Biochemist: The target is a PucR C-terminal helix-turn-helix domain-containing protein from Actinomycetes: MSGIARSLARGPELLATLERYYAHDMHRRNTAAALNIHPRTLDYRLQRVRQLTDVDPGSARGVRILSAVVARASSGAWTT

The binder is a nanobody, numbered sequentially along its chain, which starts as: EVQLVESGGGLVQAGGSLRLSCVASGITISSNVMAWYRQPPGNERDWVATIFFGLTGDADSVKGRFTVSRDNAKNTLYLQMNSLEPEDTATYYCWDAFLRIWGQGTLVTVSS

In silico complex, binder last:
């Protein structure tokens, strides 16, 4: 968990992308619009997330793992 | 009229400390992914640190020496820099990952 969070911090745009991706229920076009980017850029960033974390953000396992990272960041759990 | 304004840069001796500030206006940064980058003379911008709520991370080159923090009441991002080395000489920029905007930068010069 913390290792994945540290990896995502190195790419702050990727962390922002994941937050919006799950907030928009993984909808490609809605997520890209919310980030004010082209959907192809979203695809590229999600691929970068997979490369950095070895977790596919679009998979069932990815949702379980990666959305928990974003949710725990919002709760402040990482600073304890 | 969204702006990020860095301040706190200057000349400091090696081993010294300095705190940079980034005041945001036109946006609230409390829920944003915010980052510090630096650009050494003649080089590209390098990532330094990221903060998102309680999540923080920093580059290996500054690990244990720099601390990113935020004061939500003042809408201000901070970078506390300790044990400064001449290699830390750079222009430091804050960056908002959602809006993809940069501040104008503040110069830090570390003398030996």
């Amino acid at each position: 968990m913390s290792g994945i969070a540290r990896s995502l911090a190195r790419g702050p745009e990727l962390l922002a992308t994941l937050e919006r991706y799950y907030a928009h229920d993984m909808h490609r076009r809605n997520t890209a619009a919310a980030l004010n980017i082209h959907p192809r850029t979203l695809d590229y960033r999600l691929q970068r997330v997979r490369q950095l974390t070895d977790v596919d953000p679009g998979s069932a396992r990815g949702v379980r793992i990666l959305s928990a990272v974003v949710a725990r960041a919002s709760s402040g759990a990482w600073t304890t | 009229e969204v702006q990020l304004v860095e301040s706190g840069g200057g000349l400091v001796q090696a081993g010294g400390s300095l705190r940079l500030s980034c005041v945001a206006s036109g946006i609230t940064i409390s829920s944003n992914v915010m980052a510090w980058y630096r650009q050494p003379p003649g080089n590209e911008r390098d990532w330094v640190a990221t903060i998102f709520f309680g999540l923080t991370g920093d580059a290996d080159s500054v690990k244990g020496r720099f601390t990113v923090s935020r004061d939500n009441a003042k809408n201000t991002l901070y970078l506390q820099m300790n044990s400064l080395e001449p290699e830390d000489t750079a222009t430091y920029y804050c960056w908002d990952a959602f809006l993809r905007i940069w501040g104008q930068g503040t110069l830090v010069t570390v003398s030996s």

Where does it sit?

Structural biologist: Against a largely helical surface. Its CDR1, CDR3 and framework surround the target's Pro12, while CDR2 reaches target Ala9, Leu15 and Ala73. Every structure and effect here is a prediction, with no binding measurements behind it.

Biochemist: With that nanobody as the baseline, what about glycine 54 to alanine with arginine 100 to tyrosine?

Structural biologist: The pair is predicted to be tolerated, without gain, so the baseline stays. In CDR2, Ala54 keeps the backbone hydrogen bond to target Ala73 and adds contact with Gly76. In CDR3, Tyr100 removes a positive charge near target Arg45 but gives up hydrogen bonds to the Leu35 and Asn36 backbone. Gains and losses may cancel.

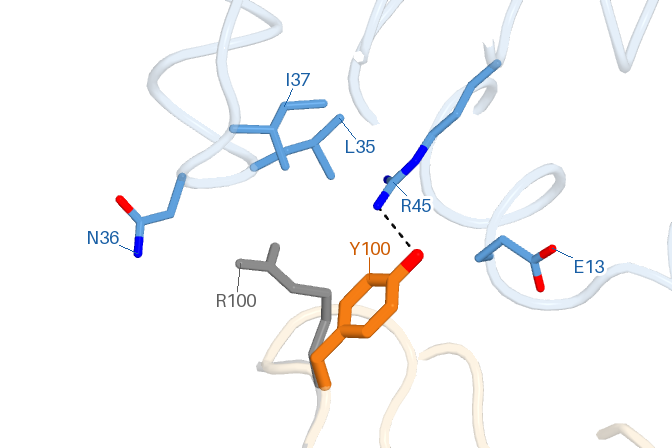
Arginine 100 to tyrosine near target Leu35, Asn36 and Arg45, with the old side chain gray, the new one orange and target residues blue. Dashes in these pictures mark polar contacts in a single prediction; only those that persist from model to model count as bonds in the text.

Biochemist: And threonine 50 to glutamate, in CDR2?

Structural biologist: The calculation strongly disfavors it. Thr50 lies against target Ala9 and hydrogen-bonds to its backbone, whereas the variant cannot be placed reliably. Burying a carboxylate against this mostly nonpolar patch is probably costly.

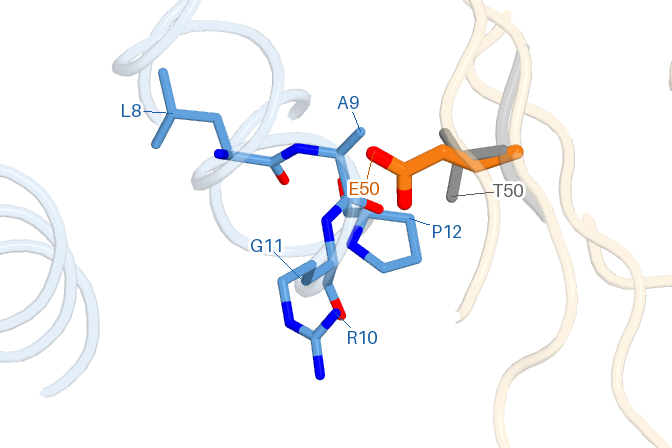
Threonine 50 to glutamate, laid onto the earlier pose, near target Ala9 and Pro12.

Biochemist: What about threonine 50 to tyrosine?

Structural biologist: That is predicted to be severely damaging, again with no trustworthy binding arrangement. Tyrosine is uncharged, so I suspect its rigid ring is too large for the space beside target Ala9.

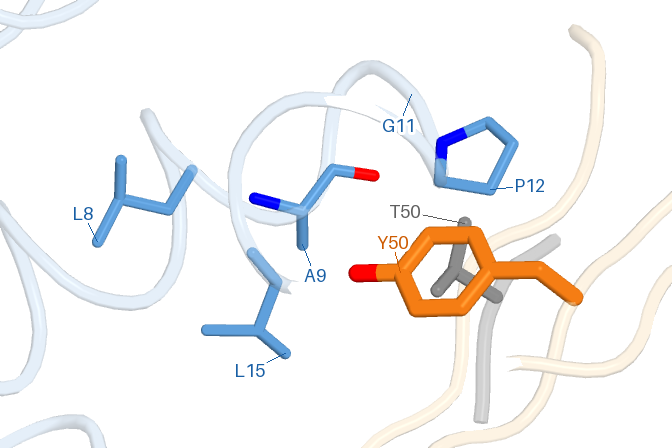
Threonine 50 to tyrosine near target Ala9, Pro12 and Leu15.

Biochemist: How does phenylalanine 52 to leucine fare?

Structural biologist: It is predicted to impair binding. This CDR2 ring spans target Leu15, Glu19 and Ala73. Leucine keeps Leu15 but turns to Ala5 and Ala9, and the nanobody shifts, forming some new contacts while losing the hydrogen bond from its Gly54 to target Ala73. The ring seems to hold the loop in register.

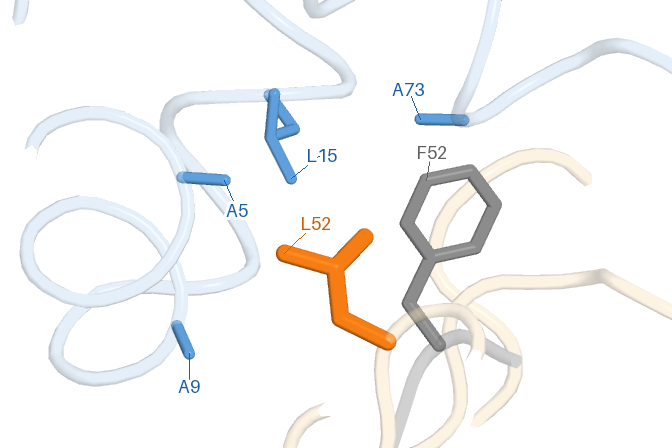
Phenylalanine 52 to leucine near target Ala5, Ala9, Leu15 and Ala73, with the old binder laid onto the new pose.

Biochemist: And next door, phenylalanine 53 to glycine?

Structural biologist: The calculation favors it, and it becomes the baseline. Phe53 rests on target Ala73 and Ser74, which glycine only grazes, but the binder's Phe52 now reaches Ser74. Removing one ring may let its neighbor settle better, or glycine's flexibility may suit the turn.

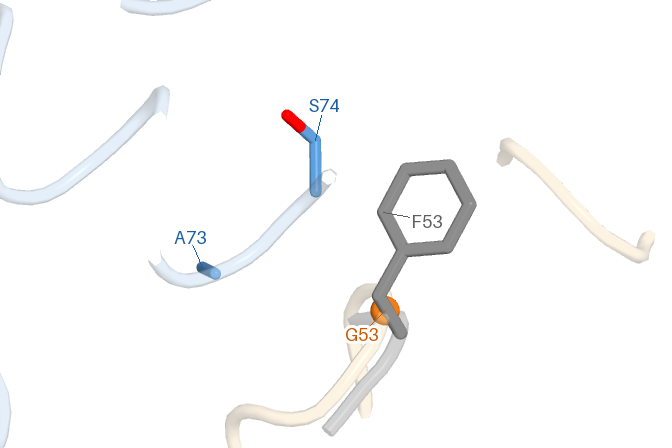
Phenylalanine 53 to glycine beside target Ala73 and Ser74.

Biochemist: What happens with leucine 55 to phenylalanine plus glycine 57 to arginine?

Structural biologist: Together they are predicted to be highly damaging. In baseline CDR2, Leu55 nestles against target Ala5, Ala73 and Trp78, and Gly57 skims Ala9. The variant has no dependable placement. Either larger side chain could crowd the interface, and I cannot separate them.

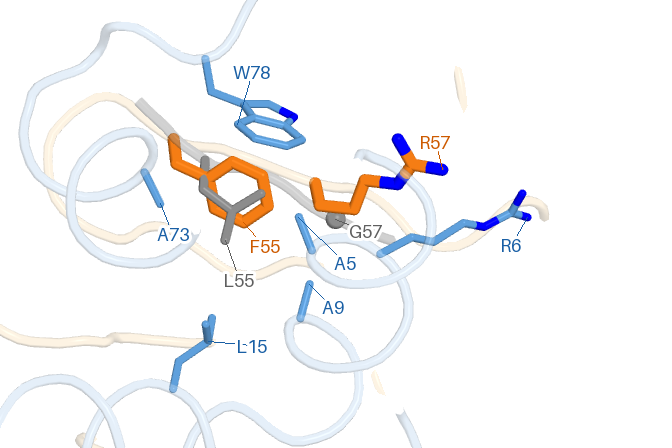
Leucine 55 to phenylalanine and glycine 57 to arginine near target Ala5, Ala9, Ala73 and Trp78.

Biochemist: Take asparagine 32 to serine with tryptophan 95 to phenylalanine.

Structural biologist: This variant is predicted to improve binding, so both mutations carry forward. Position 32, in CDR1, has no stable target contact either way. In CDR3, the smaller ring leaves target Pro12 but stays on Glu13, which the binder's Ala97 and Arg100 now also touch. The loop may fit closer, though neither mutation can take sole credit.

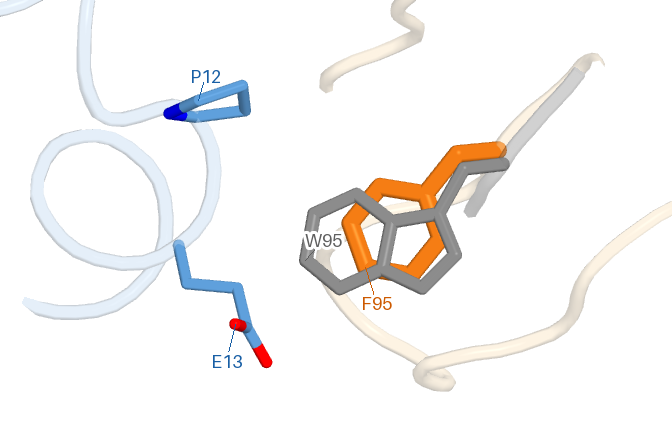
Tryptophan 95 to phenylalanine beside target Pro12 and Glu13.

Biochemist: What of glycine 53 to tryptophan with arginine 100 to leucine?

Structural biologist: They are heavily disfavored by the calculation. Trp53 leans on target Ala73 and Ser74, the nanobody moves, and its Phe52 loses Glu19 and Ser74. Leu100 only brushes target Glu13, where arginine makes fuller contact. Crowding at 53 is plausible, but both mutations may contribute.

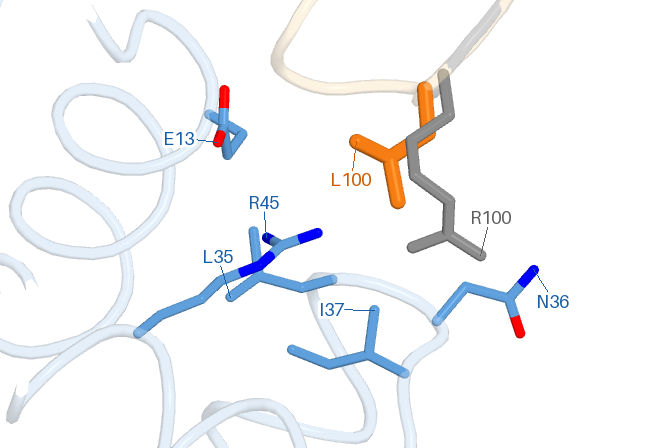
Arginine 100 to leucine near target Glu13, Leu35, Ile37 and Arg45.

Biochemist: Consider phenylalanine 52 to tyrosine, glycine 53 to tyrosine, threonine 56 to isoleucine and phenylalanine 95 to tryptophan.

Structural biologist: The combination is predicted to be damaging. Tyr52 keeps target Leu15 and Ala73 but loses Glu19 and Ser74, while Tyr53 covers Ala73 and Ser74. Position 56 stays off the target. Trp95 regains target Pro12, but the binder's Ala97 and Arg100 leave Glu13. A ring at 53 again seems to compete with its neighbor, although no cause is isolated.

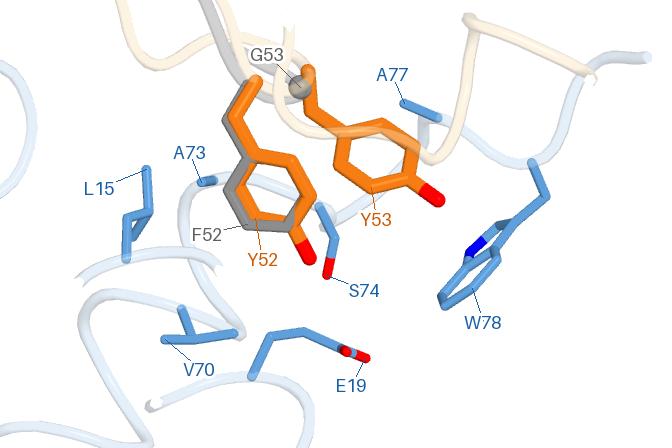
Phenylalanine 52 to tyrosine and glycine 53 to tyrosine near target Leu15, Glu19, Ala73 and Ser74.

Biochemist: And phenylalanine 95 to valine alone?

Structural biologist: The calculation disfavors it. Valine no longer reaches target Glu13, and the binder's Ala97 and Arg100 lose that residue too. A ring can lie along the glutamate's hydrocarbon stem, whereas valine is probably too short.

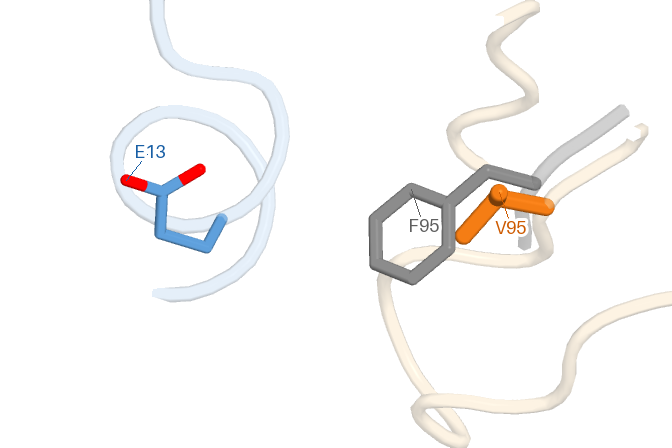
Phenylalanine 95 to valine near target Glu13.

Biochemist: What about threonine 50 to leucine?

Structural biologist: It is predicted to leave binding about the same, and the baseline keeps threonine. Leucine trades the hydrogen bond to target Ala9 for wider nonpolar contact across Ala9, Gly11, Pro12 and Leu15, while the binder's Phe95 and Ala97 slip off Glu13. The bond thus appears replaceable by an uncharged side chain of moderate size.

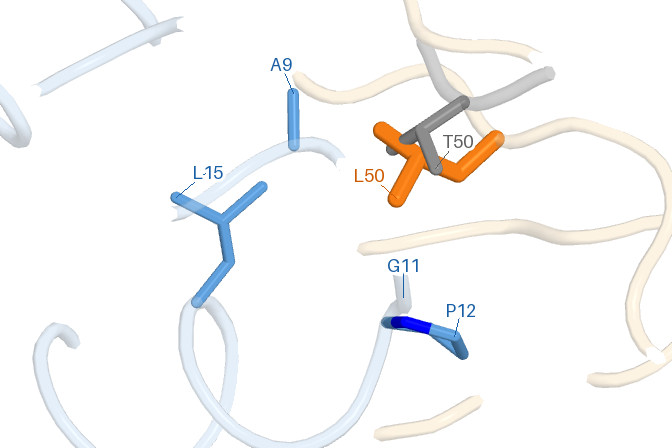
Threonine 50 to leucine among target Ala9, Gly11, Pro12 and Leu15.

Biochemist: How about phenylalanine 95 to tryptophan with phenylalanine 98 to tyrosine?

Structural biologist: Both together are predicted to be tolerated, but are not adopted. In CDR3, Tyr98 stays on target Ala16 and Arg20 and turns a simple contact with Glu19 into a hydrogen bond. Trp95 swaps target Glu13 for Pro12, and the binder's Ala97 and Arg100 also lose Glu13. The new bond may offset that loss.

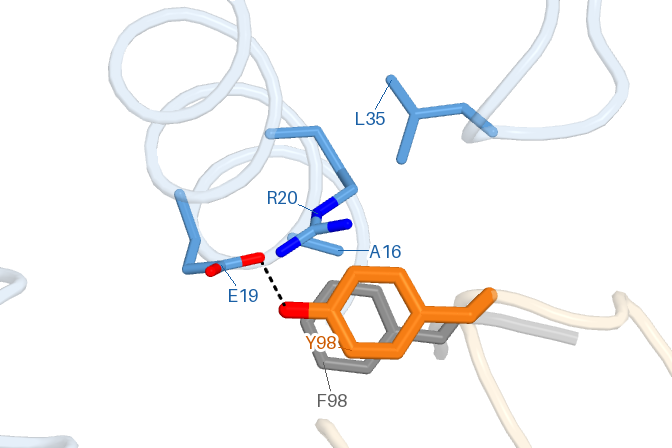
Phenylalanine 98 to tyrosine near target Ala16, Glu19 and Arg20.

Biochemist: What follows from phenylalanine 52 to glycine, alanine 97 to serine, phenylalanine 98 to leucine and arginine 100 to proline?

Structural biologist: Binding is predicted to be badly impaired. Gly52 offers nothing in place of the ring, and Ser97 keeps target Pro12 but not Glu13. The nanobody shifts, taking Leu98 from target Ala16, Glu19 and Arg20 to Leu15 and Ser74, and position 100 from Glu13 to Ala16. Its Gly54 also loses the bond to target Ala73. Removing Phe52 is a likely contributor, though proline could distort CDR3 too.

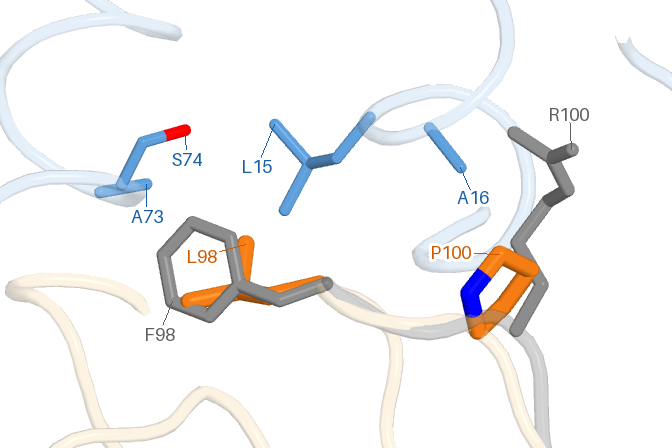
Phenylalanine 98 to leucine and arginine 100 to proline near target Leu15, Ala16 and Ser74, with the old binder laid onto the new pose.

Biochemist: And serine 30 to arginine, in CDR1?

Structural biologist: That is predicted to be advantageous, and it joins the baseline. Serine has no lasting target contact, whereas arginine stretches to Ala77 and Trp78 near the target's C terminus. Its long chain and flat, charged tip suit an aromatic neighbor, which probably helps extend the interface.

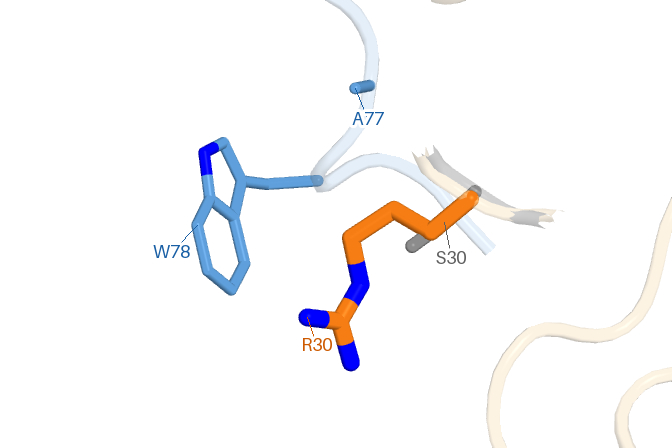
Serine 30 to arginine beside target Ala77 and Trp78.

Biochemist: What about glycine 54 to serine, threonine 56 to isoleucine, phenylalanine 98 to methionine and leucine 99 to threonine?

Structural biologist: The calculation favors the set, which becomes the baseline. Ser54 preserves the backbone bond to target Ala73, Ile56 just reaches Met1, and the binder's Leu55 gains target Ala9. Flexible Met98 covers target Ala16, Glu19 and Arg20 as the ring does, and position 99 stays clear of the target. This variant alone cannot apportion the benefit.

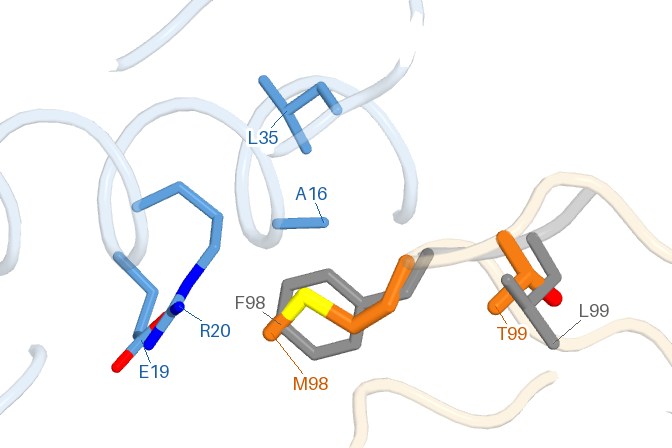
Phenylalanine 98 to methionine and leucine 99 to threonine near target Ala16, Glu19 and Arg20.

Biochemist: How does arginine 100 to tyrosine do by itself?

Structural biologist: It is predicted to be tolerated with little change, so arginine stays. Tyrosine keeps target Glu13, shedding both the hydrogen bond to Asn36 and the like charge near Arg45, which may balance. The binder's Phe95 gains target Pro12. Farther off, its framework Arg70 and Asn72 lose backbone bonds that the baseline makes around target Ala77, without an evident penalty.

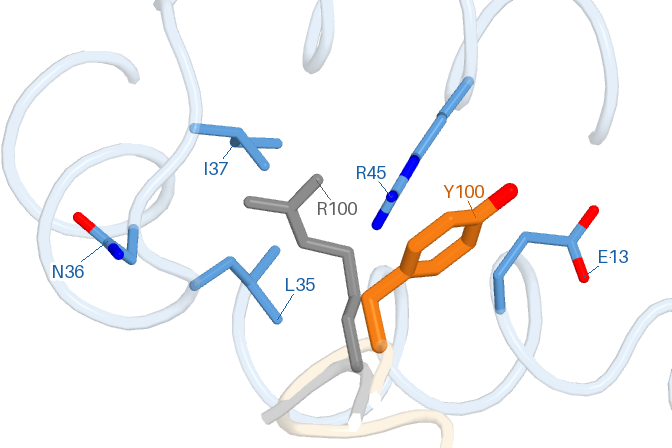
Arginine 100 to tyrosine near target Glu13, Asn36 and Arg45.

Biochemist: And leucine 55 to phenylalanine with phenylalanine 95 to leucine?

Structural biologist: The calculation disfavors them by a wide margin. Phe55 keeps target Ala5, Ala9, Leu15 and Ala73 but loses Met1. Leu95 leaves target Glu13 and hardly meets Pro12. The binder's Trp47 also loses Pro12, and its Arg70 loses bonds to target Gly76 and Ala77. Both positions feature in earlier setbacks, so either could be responsible.

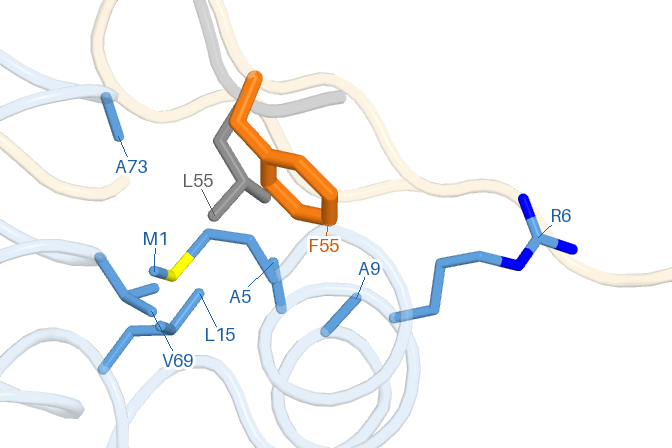
Leucine 55 to phenylalanine near target Met1, Ala5, Ala9, Leu15 and Ala73.

Biochemist: What about serine 54 to glycine?

Structural biologist: Reverting is predicted to impair binding, so serine stays. The backbone bond to target Ala73 survives, yet the binder's Arg30 leaves target Ala77 and Trp78, and its Leu55 leaves Ala9. Serine therefore seems to help indirectly in this baseline, perhaps by restraining the loop.

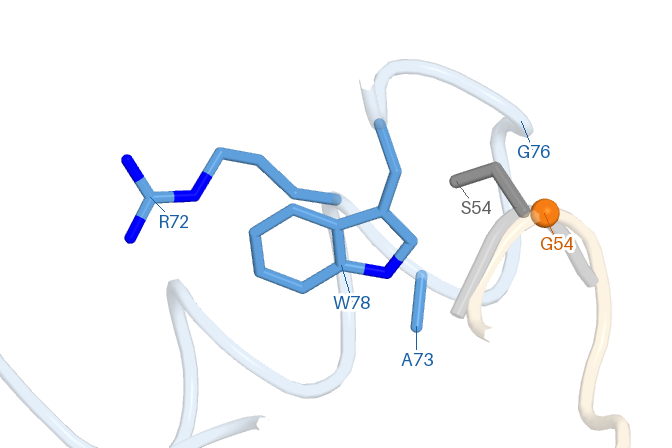
Serine 54 to glycine near target Arg72, Ala73, Gly76 and Trp78.

Biochemist: Which design comes out best overall?

Structural biologist: The standing baseline, strongly favored over the start and with a confidently predicted interface. It carries Arg30, Ser32, Gly53, Ser54, Ile56, Phe95, Met98 and Thr99: EVQLVESGGGLVQAGGSLRLSCVASGITIRSSVMAWYRQPPGNERDWVATIFGSLIGDADSVKGRFTVSRDNAKNTLYLQMNSLEPEDTATYYCFDAMTRIWGQGTLVTVSS

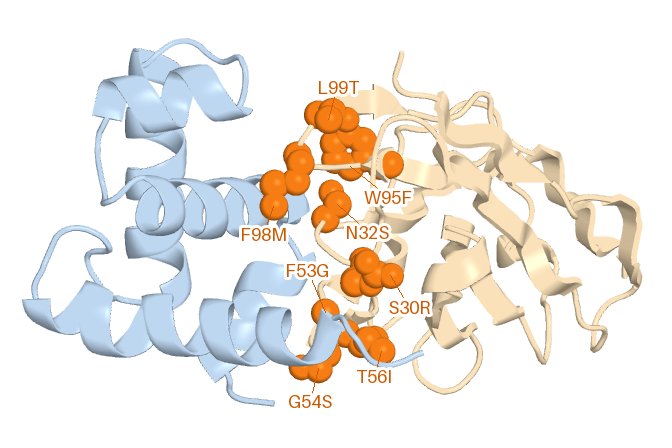
The final complex, with the target pale blue, the binder pale orange and side chains that differ from the start as orange spheres.

Biochemist: So what does this target want from a binder?

Structural biologist: The predictions favor a snug, mostly nonpolar core. The binder's Val33, Ala35, Tyr37, Trp47 and Ala97 enclose target Pro12. Beside target Ala9, position 50 suits threonine or leucine. CDR2 does best with phenylalanine at 52 across target Leu15 and Ala73, glycine at 53, serine at 54 with its backbone bonded to Ala73, and leucine at 55.

In CDR3, they favor a ring at 95 near target Glu13, while 98 accepts methionine or an aromatic over target Ala16, Glu19 and Arg20, and 100 takes arginine or tyrosine. At the rim, the binder's Arg30 adds target Ala77 and Trp78, and its Arg70 and Asn72 bond to the nearby backbone.

The predictions argue against glutamate or tyrosine at 50, shrinking 52, a ring at 53 and valine at 95. Phenylalanine at 55 also looks risky, though it appears only alongside other mutations.